The surface this binder covers is a patch of helices and connecting loops, where hydrophobic side chains lie among charged groups and exposed backbone. It belongs to an XRE family transcriptional regulator from Bacillota. All structures and binding outcomes here are computed predictions, not experimental measurements.

Target sequence: MSGVRNEKMYQLRLKMGLSQRQVAEAVGISQSSYAMIEGGHRHPRKEVEKKLADFFGVTVDELFFGRDNHGSRLEEGEPEGGGGGARGSPGD

Starting minibinder, 66 residues: SPEERRRLLRRRMRRALRNLRRHARRYPDPEERREKETPEERRAFDQALAEAIAARRAYDAFVASQ

The predicted pose of the binder on its target:
Amino acid sequence: MSGVRNEKMYQLRLKMGLSQRQVAEAVGISQSSYAMIEGGHRHPRKEVEKKLADFFGVTVDELFFGRDNHGSRLEEGEPEGGGGGARGSPGD
Amino acid sequence: SPEERRRLLRRRMRRALRNLRRHARRYPDPEERREKETPEERRAFDQALAEAIAARRAYDAFVASQ
């Protein structure tokens, strides 16, 4: 994880039109921490992993483990069923 | 109860995030957003972002008070 930009997170942020500062504020971490995480210089604790995944509307696996995403997006509108089908984990 | 309050605040936070994502996905291509986003759409996005931040802060403050 050292020094390799998290491409999924970077692209998700750009698609939302947000700065790193705005994401950091919405998740409740410092901007510098977010920048280190997005830049691949730091892996977040599990709590922060989940906050970021929840913020972007993806799973932790999709966001942090280099999985091929098939480019699918969460359904807009009412995502209850669509998003839930991908979760599978009770975790929280 | 504290557990019910926590669940309520978390639900509100998740709803605010879904709403923010809906606004953000109106223009998934950054170049298209730059060219076509109206001032009204931008204001709605900014408001959705502010609401998501506020909901996060409320949840975090409640958890910290426990």

The binder's first helix rests against target Met16 and Phe55, its second reaches Lys15, and its third runs along Leu18, Gln22, Glu25 and Ala26. Each candidate is compared with its parent, the best design so far.

Is L20F with D60E predicted to bring a gain in affinity?

Prediction: Yes, affinity improves. In the first helix, Phe20 keeps leucine's contact with target Phe55 but trades Met16 for Leu18 as the binder shifts. In the third, Asp60 only grazes target Lys51, whereas the longer Glu60 forms a salt bridge with it. Either change could be responsible, and both carry forward.

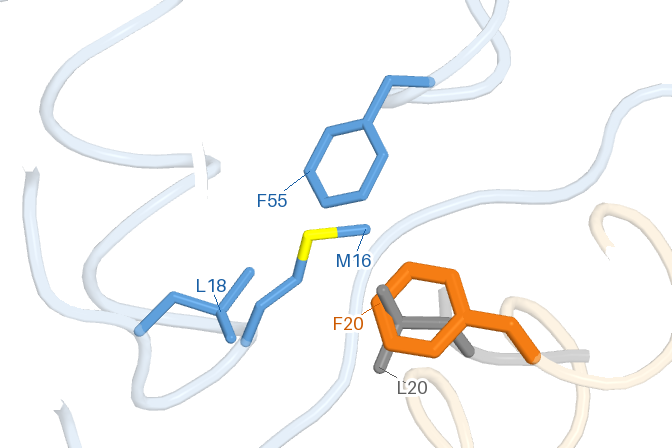
L20F beside target Met16, Leu18 and Phe55, with the old side chain gray, the new one orange and target residues blue. Throughout, dashed lines are the polar contacts of just the one model drawn; the text counts only contacts that most of the models share.

Would R21Q with A52F be expected to hurt how this binder sticks?

Prediction: No, it should help. Arg21, in the first helix, hydrogen-bonds to the backbone of target Asp54; Gln21 bonds to the backbones of both Asp54 and Phe55. In the third helix, Ala52 has no steady contact, while Phe52 reaches target Ala26 and Phe55, plausibly burying more hydrophobic surface. The binder shifts again, and this candidate becomes the parent.

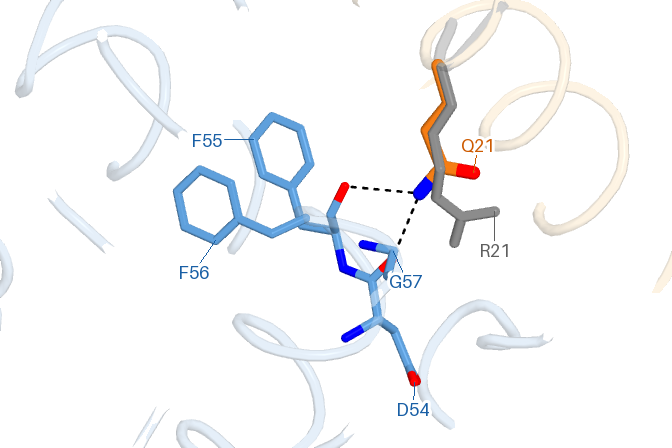
R21Q near target Asp54, Phe55, Phe56 and Gly57, with the old binder overlaid on the new pose.

Does P28W with F52Y leave the target bound more firmly in the model?

Prediction: No, less firmly. Loop residue Pro28 skims target Lys15, whereas Trp28 lies against Phe56 and Gly57 in a shifted pose. Tyr52 retains little of phenylalanine's contact with target Ala26 and Phe55, and binder Leu17 and Phe20 lose contacts too. Disturbed central packing may outweigh the additions, so the parent stays.

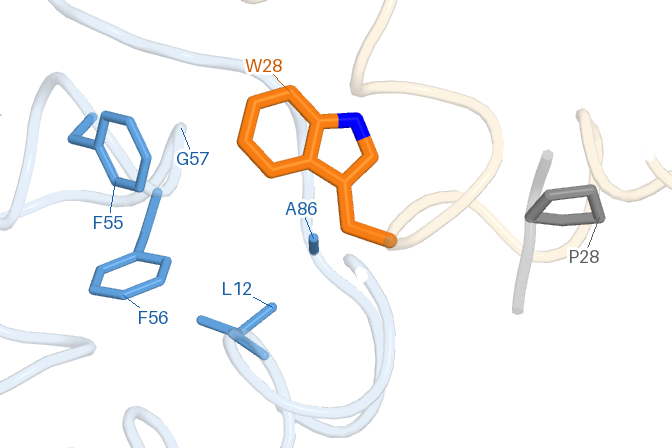
P28W near target Phe55, Phe56 and Gly57, with the old binder overlaid on the new pose.

With R42P and Y59F, is the binder predicted to become less sticky?

Prediction: Yes, far less sticky. Arg42 only brushes target Gly17, and Pro42 has no steady contact, nor does either residue at binder position 59. Contacts therefore do not explain the loss. Proline may distort the third helix, where both changes sit, but it is not tested alone.

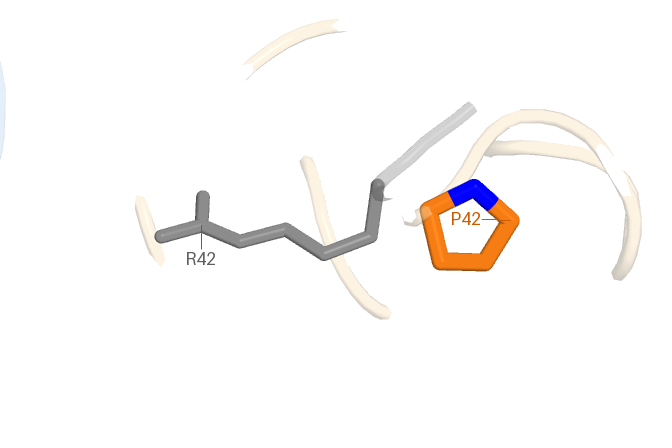
R42P, with the old binder overlaid on the new pose and no target residue near enough to draw.

What is L17E likely to do to binding?

Prediction: Likely diminish it greatly. Leu17, in the first helix, rests on target Asp54 and Phe55; with Glu17, the binder cannot be placed reliably. A negative charge probably suits neither the aromatic ring nor the acidic neighbour.

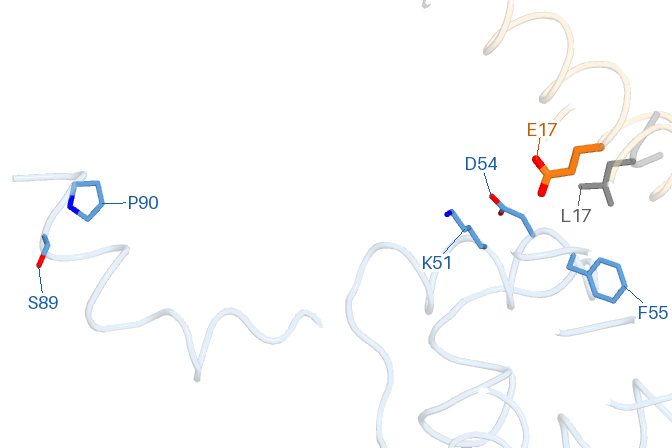
L17E near target Lys51, Asp54 and Phe55.

Does D46N with L49M raise the computed affinity?

Prediction: No, it reduces affinity. In the third helix, Asn46 loses aspartate's faint contact with target Gln22. Met49 keeps leucine's contact with Gln22 but swaps target Phe55 for Leu18, which binder Phe20 no longer reaches. The flexible methionine may fit this cluster less well, though the two effects cannot be separated.

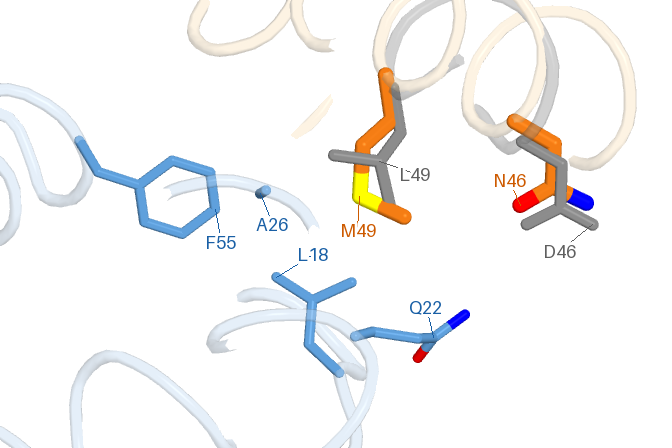
L49M and D46N near target Leu18, Gln22, Ala26 and Phe55.

Would F20D with R33E hurt the modelled binding?

Prediction: Yes, it is predicted to hurt badly. The parent's Phe20 nestles against target Leu18 and Phe55, while Arg33, in the second helix, hydrogen-bonds to the target's Lys15 backbone and leans on Met16. The candidate finds no dependable binding position. Burying aspartate is generally costly, and glutamate cannot donate arginine's hydrogen bond, so both may contribute.

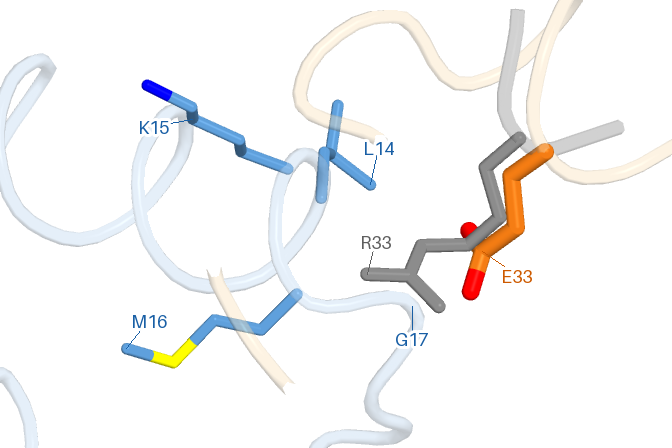
R33E near target Leu14, Lys15, Met16 and Gly17, with the candidate overlaid on the parent's pose.

Is D46E expected to hold the target more firmly than the parent does?

Prediction: No, about as firmly. Glu46 turns a marginal contact with target Gln22 into a hydrogen bond, while binder Arg10 loses a salt bridge to target Asp92. An exposed hydrogen bond may add little because water competes for it. The change is not kept.

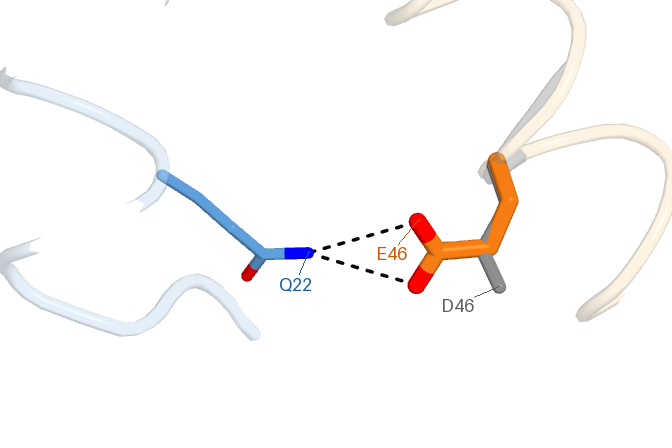
D46E beside target Gln22.

With L17K, does the modelled binder become less sticky?

Prediction: Yes, much less sticky. Leucine's packing against target Asp54 and Phe55 gives way to a complex with no trustworthy arrangement. Lysine might seem a partner for Asp54, but both charges fare badly here, suggesting that nonpolar contact matters more.

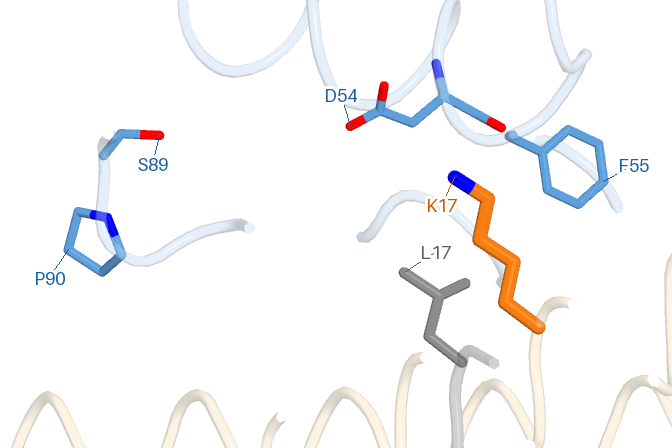
L17K near target Asp54 and Phe55.

What is Q21L likely to do to binding?

Prediction: Likely diminish it sharply. Gln21 hydrogen-bonds to the target backbone at Asp54 and Phe55, whereas Leu21 merely grazes Met16, Phe55, Phe56 and Gly57. Leucine's side chain cannot make such bonds, which probably explains the loss.

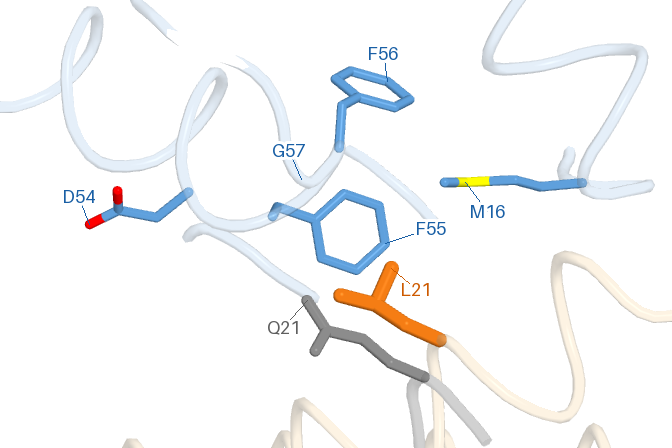
Q21L among target Met16, Asp54, Phe55, Phe56 and Gly57.

Is L17H predicted to be a gain-of-affinity change?

Prediction: No, it reduces affinity, though less than either charged replacement. His17 keeps leucine's contact with target Phe55 and adds hydrogen bonds to the Asp54 and Phe55 backbone, but binder Gln21 loses its bond to Asp54. The two side chains may compete for one partner.

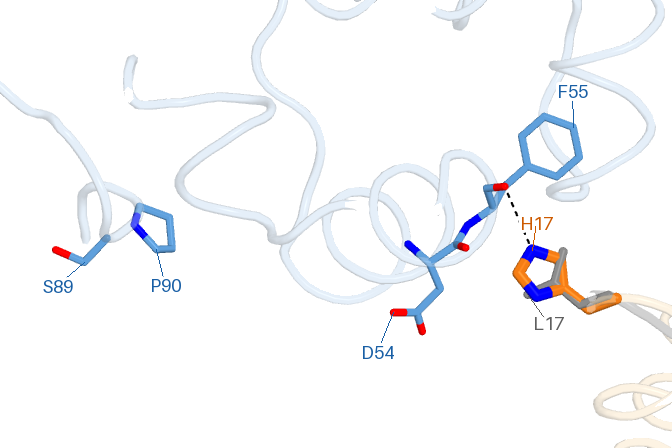
L17H near target Asp54 and Phe55.

Would R33L with D46N be expected to weaken the binder's hold?

Prediction: Yes, it should weaken it. Leu33 lacks arginine's bond to the target's Lys15 backbone and only skims Lys15, Met16 and Gly17. Asn46, like aspartate, hardly reaches target Gln22. The lost hydrogen bond is a plausible cause, though this pair does not isolate it.

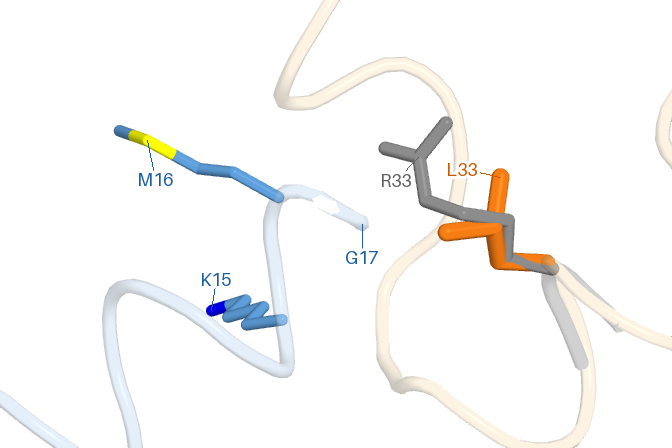
R33L near target Lys15, Met16 and Gly17.

Does F45L leave the target more firmly bound in the computed complex?

Prediction: Yes, more firmly. In the third helix, Phe45 presses on target Met16 and Leu18, while Leu45 just brushes Met16. However, binder Phe20 now reaches Met16 too, so the smaller side chain may let its neighbour settle in. This candidate becomes the parent.

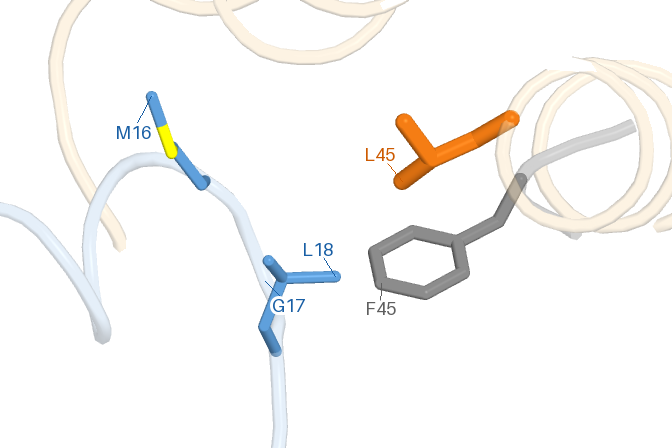
F45L near target Met16, Gly17 and Leu18.

With R33A, is the binder expected to become less sticky?

Prediction: Yes, less sticky. Alanine gives up both the hydrogen bond to the target's Lys15 backbone and the packing against Met16. Made alone, this change supports the inference that arginine's length and hydrogen-bonding tip are useful here.

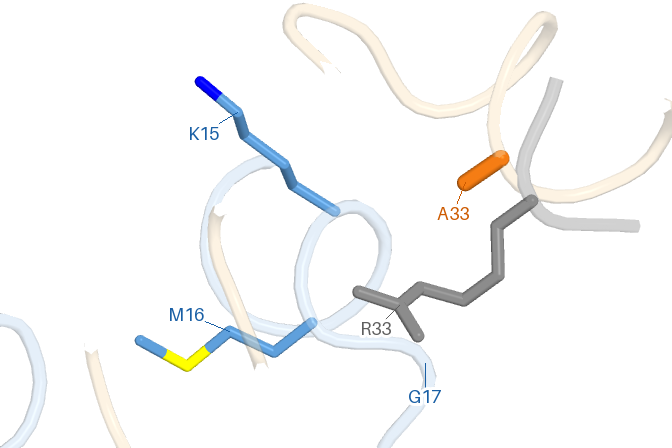
R33A near target Lys15, Met16 and Gly17.

What is I53W likely to do to binding?

Prediction: Likely diminish it. Ile53, in the third helix, covers target Glu25 and Ala26. Trp53 keeps only Glu25, and binder Arg57 loses its salt bridge to that residue. The large ring may be too bulky for this spot.

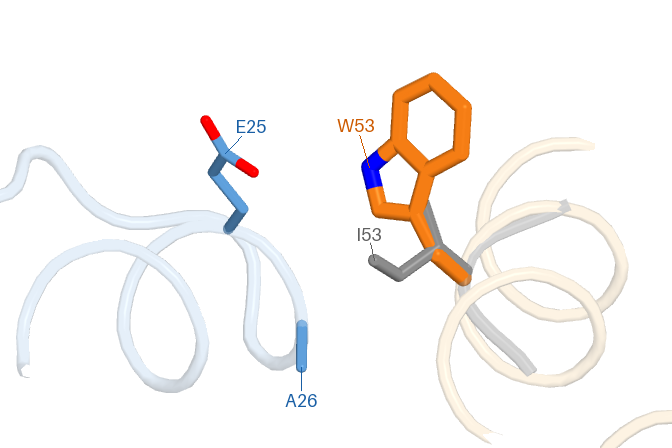
I53W near target Glu25 and Ala26, with the old binder overlaid on the new pose.

Does P28R bring a predicted gain in affinity?

Prediction: No, affinity is essentially unchanged. Arginine, like proline, makes only glancing contact with target Lys15, suggesting that neither contributes much from this loop. The parent is retained.

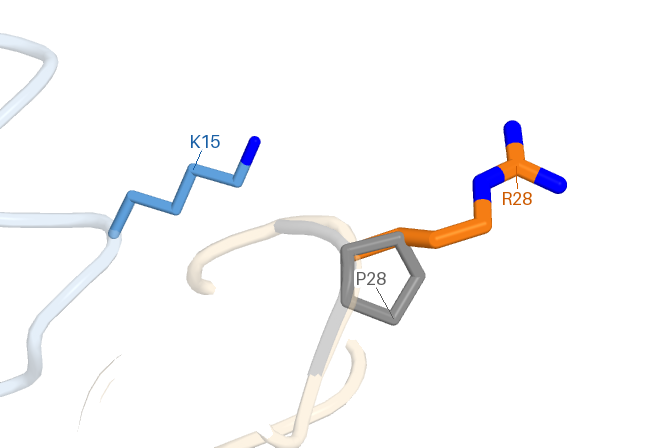
P28R beside target Lys15.

The best design overall carries L20F, R21Q, F45L, A52F and D60E. It is predicted to bind far better than the starting design, and its interface is modelled with confidence.

Final sequence: SPEERRRLLRRRMRRALRNFQRHARRYPDPEERREKETPEERRALDQALAEFIAARRAYEAFVASQ

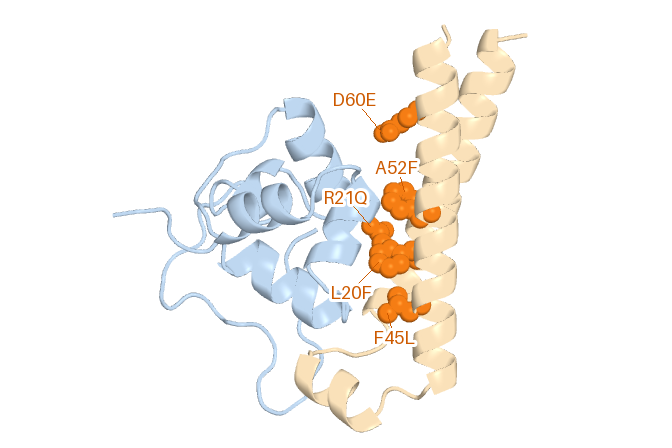
The final complex, with the target pale blue, the binder pale orange and side chains that differ from the start as orange spheres.

The predictions favor a hydrophobic cluster around target Phe55, built from binder Leu17, Phe20, Leu49 and Phe52 and extending over target Met16, Leu18 and Ala26. Moderate size suits its flanks: leucine does better than phenylalanine at binder position 45, and isoleucine better than tryptophan at 53.

Around that cluster, they favor hydrogen-bond donors for the target's backbone, with binder Gln21 reaching Asp54 and Phe55, and binder Arg33 reaching Lys15. Salt bridges from binder Arg57 and Glu60 to target Glu25 and Lys51, respectively, line the rim, though their separate worth is untested.

They disfavor charge or histidine at binder position 17 and nonpolar replacements at 21 or 33. Paired changes also give reason for caution about aspartate at 20, proline within the third helix, methionine at 49, and tryptophan at 28 combined with tyrosine at 52.